Designing a minibinder against a HicB family antitoxin

How can one small protein complement both a strongly acidic surface and a pair of exposed aromatic rings? Carboxylates call for charged or hydrogen-bonding partners, whereas rings call for close nonpolar cover. This site on a type II toxin-antitoxin system HicB family antitoxin from Alphaproteobacteria posed both demands.

Target sequence: MKIEYAAKFAADEDGRIVVTFRDFPEAVTDGADMDEARKEAVDLLDSTLMFRMRYREDIPAPSKSHKGEELVVPDASVAVKIALYIAMRRGNITAAELSRRLGVDNREIQRILNPHHATKTERMDKAIKATGSRAIIELQPA

Starting design, a helical minibinder of 66 residues: RRRRRRRRRQEVQIAAQIIAEMLKNGKVSLDDVPDMIKEAVEDDDDDDFDELASLFFSLLKFFLNQ

Structure prediction before any mutation:
């Protein structure tokens, strides 16, 4: 599974570019032009994913892009948190079980599972591996 | 300051829409909402707290009536 989602870019009556994600009905933003709109799309996707994780809501599998849509990739720090969250949901792994597997206390597991807290990459990798999953890094041209 | 404020308002809208859907689907109760709001509107700088909380409830009411 790749953590990337299709965004629709549409000009409004005022010439602003409105950004929406079909997979996230709550996700709406805009920019003054396409360059700004693309930057706002990343920020919007980051926030949307983080709040869904924070509220323990489902993260849908990415739908296929339609003609004219662009694939948006969240910031790597967000993607790592979301990868852990998805792996836990797939394995029905609770916070309590993950804390036991990692040998960490309740405060530390709450930090790991908080998408708004910066957690070191090594810790996130160990957490993902403790779910029985491995994260794969793929470079794509910008 | 304006960009940070715009981002904060956008985040409040996202949170309100998700929470409204969860309430409609019975996934959370009204008793859960105060703590969920806290996560969306609280920061180290409380200058905008009352404004963001007011915006949140206005948006929550709007989304619940959809």
């Amino acid at each position: 599974m790749k953590i990337e989602y299709a965004a629709k870019f549409a000009a409004d009556e005022d010439g602003r570019i409105v950004v929406t994600f079909r997979d996230f009905p709550e996700a709406v933003t805009d920019g003054a032009d396409m360059d700004e709109a693309r930057k706002e799309a990343v920020d919007l996707l980051d926030s949307t994913l983080m709040f869904r994780m924070r509220y323990r809501e489902d993260i849908p599998a990415p739908s296929k892009s339609h003609k004219g849509e662009e694939l948006v990739v969240p910031d790597a720090s967000v993607a790592v948190k979301i990868a852990l969250y998805i792996a836990m949901r797939r394995g029905n792994i609770t916070a309590a079980e993950l804390s036991r597997r990692l040998g960490v206390d309740n405060r530390e597991i709450q930090r790991i599972l908080n998408p708004h807290h910066a957690t070191k990459t090594e810790r996130m990798d160990k957490a993902i591996k403790a779910t029985g999953s491995r994260a794969i890094i793929e470079l794509q041209p910008a | 300051r304006r960009r940070r404020r715009r981002r904060r308002r956008q985040e409040v809208q996202i949170a309100a829409q998700i929470i409204a859907e969860m309430l409609k689907n019975g996934k959370v109760s009204l008793d859960d909402v105060p703590d969920m709001i806290k996560e969306a509107v609280e920061d180290d700088d409380d200058d905008d707290f009352d404004e963001l909380a007011s915006l949140f409830f206005s948006l929550l009411k709007f989304f619940l009536n959809q």

All structures and outcomes here were computed from predicted interfaces rather than measured. Every swap was in the binder, and each mutant was made from and compared with the current lead, initially the starting design.

1. Swapping Glu11 to Leu and Gln13 to Glu, both in helix 1, made binding far less likely, by the model. Glu11 had rested against the target's Phe51, and Gln13 had hydrogen-bonded to the backbone of target Glu26. The mutant could not be placed reliably, so charge repulsion at position 13 was only a possible cause.

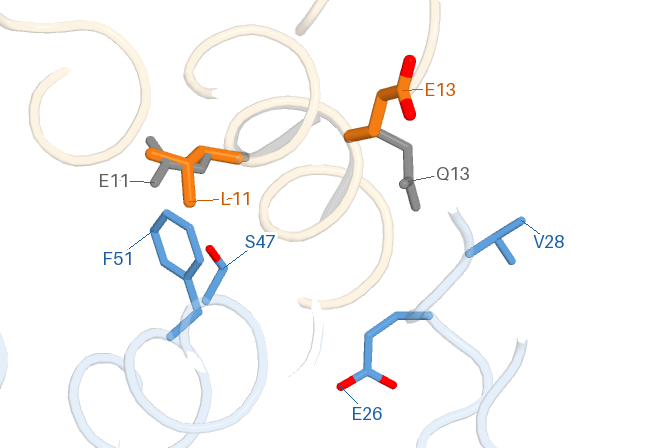
Glu11 to Leu and Gln13 to Glu near target Glu26 and Phe51, with old side chains gray, new ones orange and target residues blue. Here and below, any dashes link polar atoms that lie close in one sampled model; the text counts only contacts that most of the models share.

2. With Arg6 to Val, Arg7 to Leu, Ile19 to Arg and Glu39 to Asn, the model rated binding far less likely. The original helix 1 arginines had formed salt bridges with target Asp30, Glu40 and Asp43, while Ile19 had met target Tyr55 and Glu39 had paired with target Arg54. No dependable complex emerged, plausibly because so much charge pairing was removed.

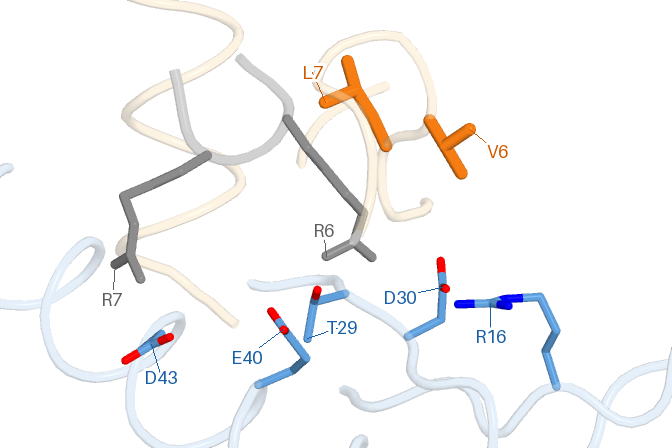
Arg6 to Val and Arg7 to Leu, overlaid on the earlier pose beside target Asp30, Glu40 and Asp43.

3. Glu11 to Asn and Lys27 to Arg left the predicted likelihood of binding about the same. Asn11 stayed against target Phe51 and added a hydrogen bond to target Ser47. In the binder's loop, Arg27 preserved the salt bridge to target Glu57 but approached the like charge of target Arg89. The extra hydrogen bond came with no net gain, and neither swap was kept.

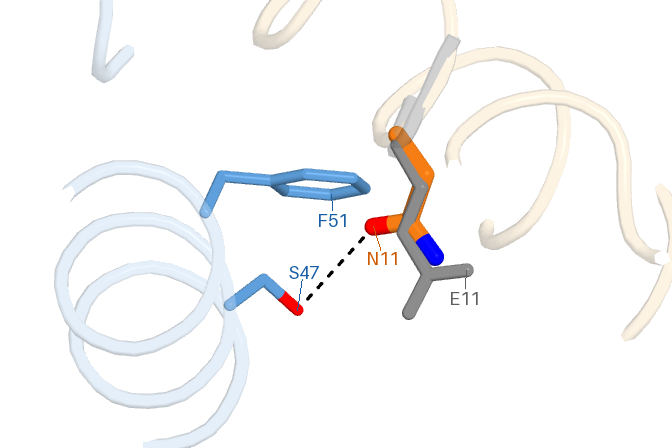
Glu11 to Asn beside target Ser47 and Phe51.

4. The mutant carrying Gln10 to Glu, Glu11 to Gln, Ile18 to Leu and Asn65 to Ser was less likely to bind, by the model. Position 10 kept its hydrogen bond to target Thr29, but lost target Leu44 and brought negative charge near target Glu40. Gln11 gained a hydrogen bond to target Ser47, Leu18 exchanged target Glu26 for Arg52, and position 65 in helix 3 had no lasting contact. No single cause could be isolated.

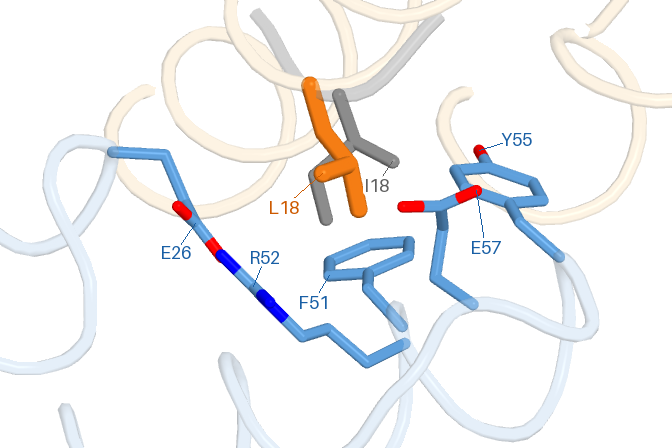
Ile18 to Leu among target Glu26, Phe51, Arg52 and Tyr55.

5. Gln10 to Trp, Gln13 to Arg and Gln17 to Asn sharply lowered the modelled chance of binding. These helix 1 glutamines had hydrogen-bonded to the target's Thr29 and the backbone of its Glu26 and Pro25. The mutant's placement was uncertain, but two bulkier side chains and a shorter one may have spoiled that polar fit.

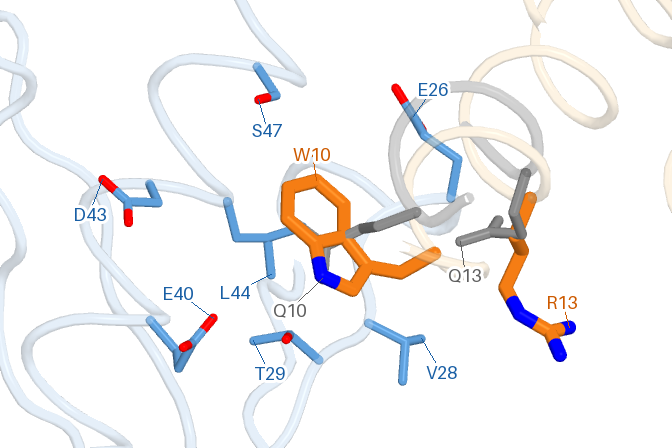
Gln10 to Trp and Gln13 to Arg near target Glu26, Thr29 and Leu44.

6. In helix 2, Glu39 to Asp and Ala40 to Leu made the design more likely to bind, by the model. The shorter Asp39 lost the salt bridge to target Arg54, while Leu40, like the alanine, lay against target Phe51. Fuller nonpolar cover of that ring may have outweighed the lost ion pair, though the swaps were not tested separately. This mutant became the current lead.

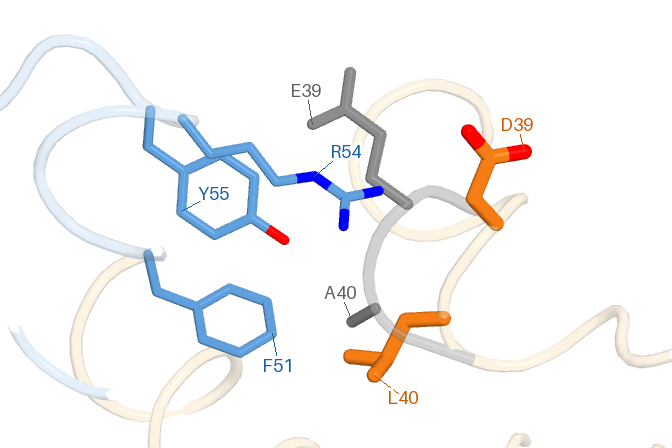
Glu39 to Asp and Ala40 to Leu beside target Phe51, Arg54 and Tyr55.

7. After Arg6 to Lys, Gln10 to Glu and Glu11 to Gln, binding was predicted to be about as likely as before. Lys6 lost a hydrogen bond to target Thr29 but retained the salt bridges to target Asp30 and Glu40, suggesting that either cation could serve. Glu10 still bonded to target Thr29, and Gln11 still met target Phe51. The current lead stood.

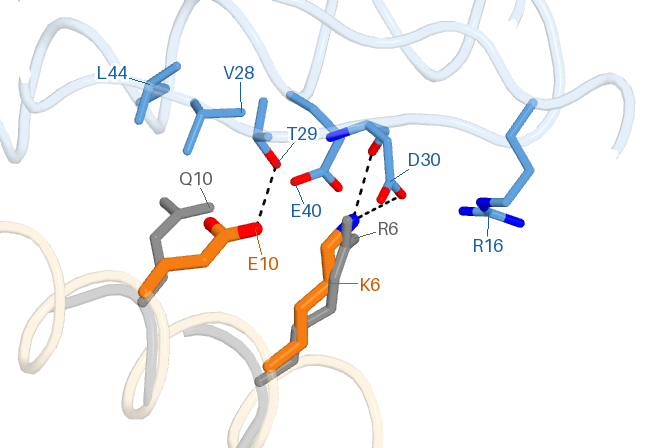
Arg6 to Lys and Gln10 to Glu near target Thr29, Asp30 and Glu40.

8. Glu11 to Met and Leu40 to Met gave a mutant that the model judged less likely to bind. Both methionines leaned on target Phe51, as their predecessors had, and elsewhere binder Arg3 lost its salt bridge to target Asp43. The contacts at the swapped positions did not explain the decline.

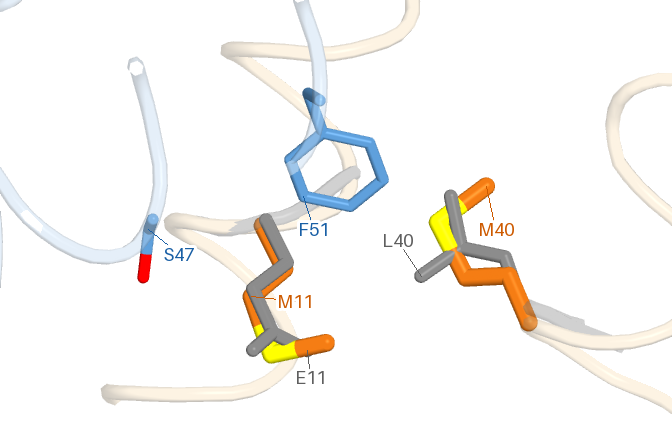
Glu11 to Met and Leu40 to Met beside target Ser47 and Phe51.

9. Combining Gln17 to Met, Ile19 to Trp and Ile37 to Ala left the design far less likely to bind in the model. Met17 gave up the hydrogen bond to the backbone of target Pro25. Trp19 remained against target Tyr55, which position 37 no longer grazed. Binder Gln13 and Met36 also lost their hydrogen bonds to the target, suggesting that the larger ring or the trimmed helix 2 side chain had disturbed the wider fit.

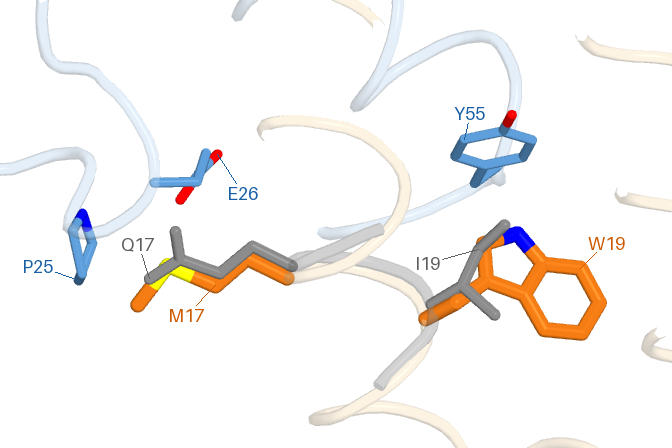
Gln17 to Met and Ile19 to Trp near target Pro25, Glu26 and Tyr55.

10. Arg6 to Lys, Gln17 to Tyr and Ile18 to Leu raised the predicted likelihood of binding. Lys6 held the existing salt bridges, Tyr17 traded a hydrogen bond for packing against target Pro25 and Glu26, and Leu18 kept target Phe51, Arg52 and Tyr55 while leaving Glu26. Binder Ile14 gained contact with target Glu26, Ser47 and Thr48, so helix 1 may have settled more snugly. All three swaps entered the current lead.

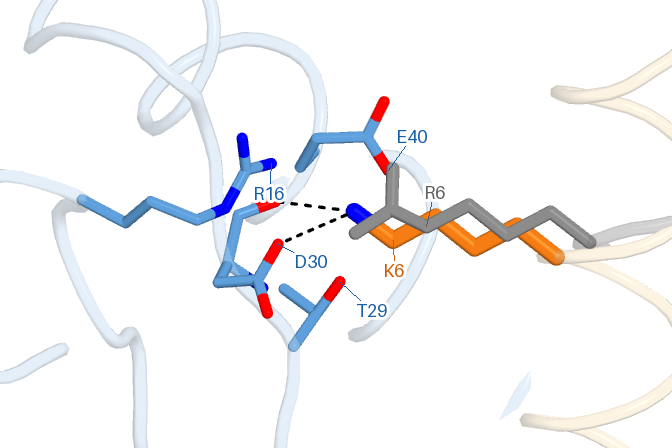
Arg6 to Lys among target Arg16, Thr29, Asp30 and Glu40.

11. With Glu11 to Ala, Met36 to Gln, Asp39 to Ser and Leu40 to Phe, binding became far less likely, by the model. Met36 had covered target Tyr55 and made backbone hydrogen bonds to it and target Arg54, whereas Gln36 only skimmed the tyrosine. Phe40 lost leucine's contact with target Phe51. New links from Ser39 to target Arg54 and binder Arg7 to target Asp43 apparently could not replace the cover on both rings.

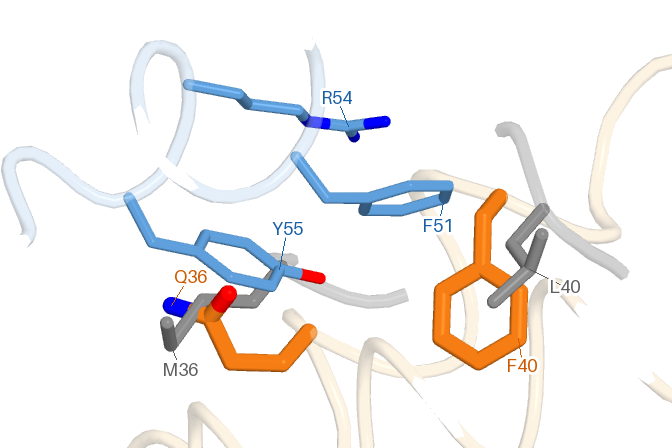
Leu40 to Phe and Met36 to Gln near target Phe51, Arg54 and Tyr55.

12. Ala15 to Met, Lys27 to Glu and Met36 to Tyr reduced the modelled chance of binding. Met15 and Tyr36 retained their contacts with the target's rings, but position 36 lost its backbone hydrogen bonds. Glu27 put a like charge beside target Glu57, where lysine had made a salt bridge. These costs probably exceeded the value of a new bridge from binder Asp39 to target Arg54.

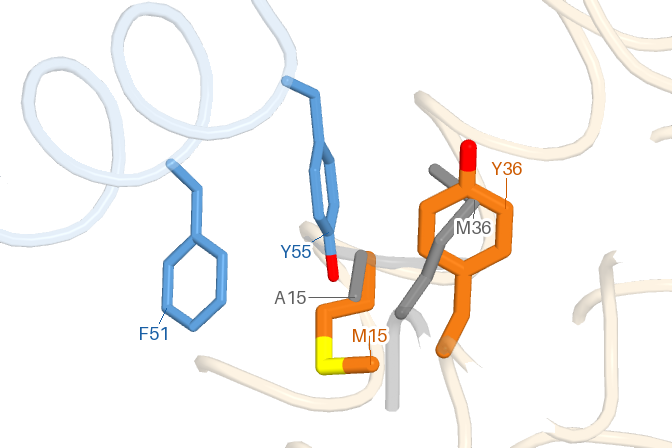
Ala15 to Met and Met36 to Tyr beside target Phe51 and Tyr55.

13. For Ala15 to Gly, Leu18 to Ile and Met22 to Phe, all in helix 1, the model found binding far less likely. Gly15 largely withdrew from target Phe51 and Tyr55, Ile18 lost target Arg52, and Phe22 kept methionine's partners, target Tyr55 and Glu57. Binder Ile19 also left that tyrosine, and binder Met36 lost its backbone hydrogen bonds. Glycine, a poor helix former with no side chain, may have loosened the region.

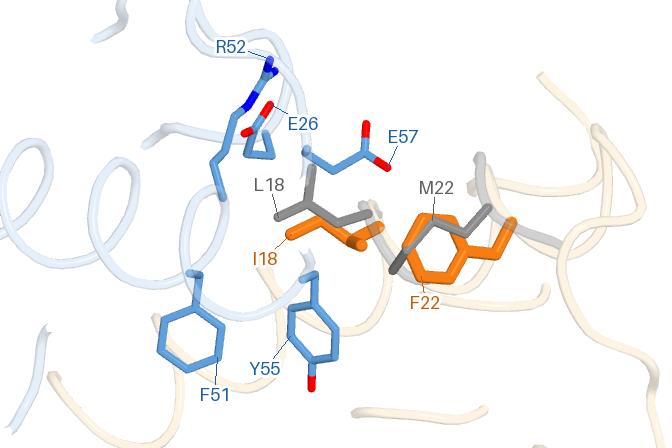
Leu18 to Ile and Met22 to Phe near target Phe51, Arg52, Tyr55 and Glu57.

14. Lys27 to Met together with Leu40 to Trp was predicted to make binding less likely. Neutral Met27 could not maintain the loop's salt bridge to target Glu57. Trp40 kept target Phe51, reached target Arg54 and hydrogen-bonded to target Tyr55, but binder Met36 lost its backbone bond to that arginine. The large ring's added contacts seemingly fell short of offsetting the losses.

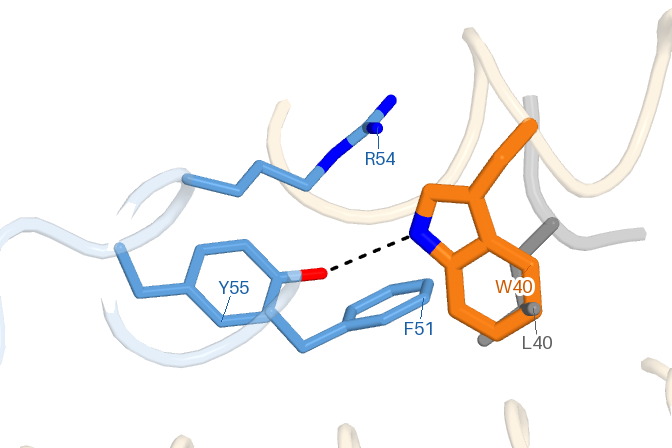
Leu40 to Trp among target Phe51, Arg54 and Tyr55.

15. The mutant with Gln10 to Glu, Glu11 to Asp, Gln13 to Glu and Leu18 to Asp was far less likely to bind, by the model. No trustworthy arrangement was found. Presumably the added acids repelled the target's carboxylates, while Asp18 put a charge where leucine had covered target Phe51 and Tyr55.

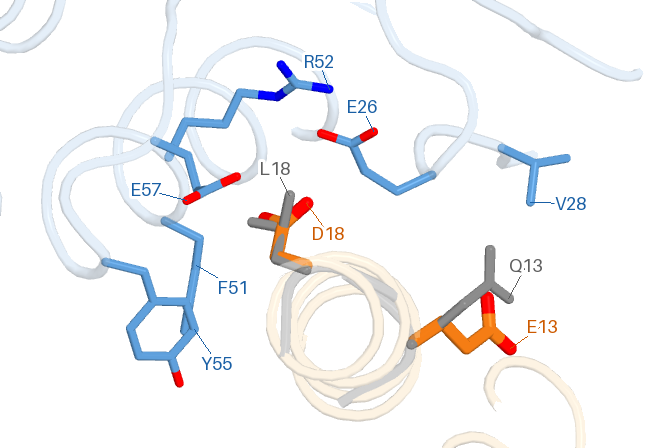
Leu18 to Asp and Gln13 to Glu, overlaid on the earlier pose near target Glu26, Phe51 and Tyr55.

16. Gln10 to Glu, Asp39 to Glu, Val41 to Leu and Asp44 to Val made binding more likely, by the model. Glu10 kept the hydrogen bond to target Thr29 and nestled against it, despite nearby target Glu40. The longer Glu39 restored the salt bridge to target Arg54, while Leu41 in helix 2 and Val44 in a loop made no lasting target contact. Binder Arg7 regained its bridge to target Asp43, and the two ion pairs may have outweighed the loss of binder Met36's backbone hydrogen bonds. All four swaps were kept.

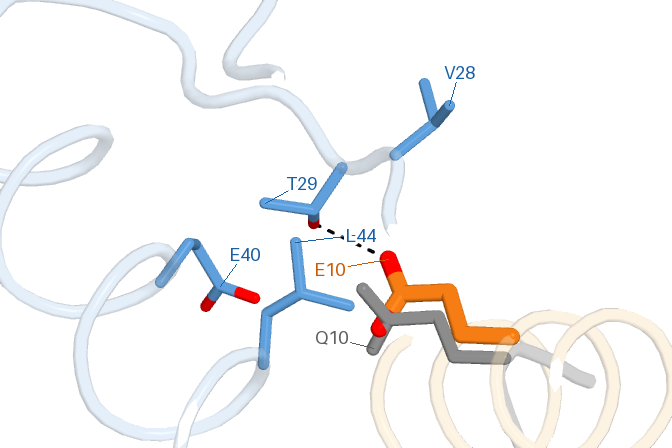
Gln10 to Glu beside target Val28, Thr29, Glu40 and Leu44.

Mutant 16 was the best overall and, by the model, far more likely to bind than the starting design. It differed from the start by Lys6, Glu10, Tyr17, Leu18, Leu40, Leu41 and Val44.

Final sequence: RRRRRKRRREEVQIAAYLIAEMLKNGKVSLDDVPDMIKELLEDVDDDDFDELASLFFSLLKFFLNQ

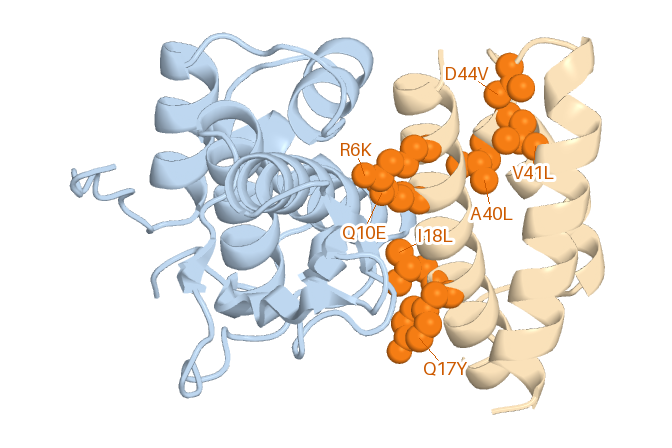
The final complex, with the target pale blue, the binder pale orange and side chains that differ from the start as orange spheres.

The predictions favored cations at binder positions 3, 6 and 7, facing target Asp30, Glu40 and Asp43, and at 27, facing target Glu57. They accommodated Gln or Glu at 10 and Glu or Asp at 39, and favored keeping Gln13 for the target's backbone, with Tyr17 against target Pro25. Around target Phe51 and Tyr55, they favored a nonpolar surface of small and medium side chains: binder Ile14, Ala15, Leu18, Ile19, Met22, Met36 and Leu40.

Because the swaps came in groups, the warnings are tentative. The predictions disfavored mutants that removed those cations, put acids at 13 or 18, placed glycine at 15, or introduced aromatic rings at 19, 22, 36 or 40.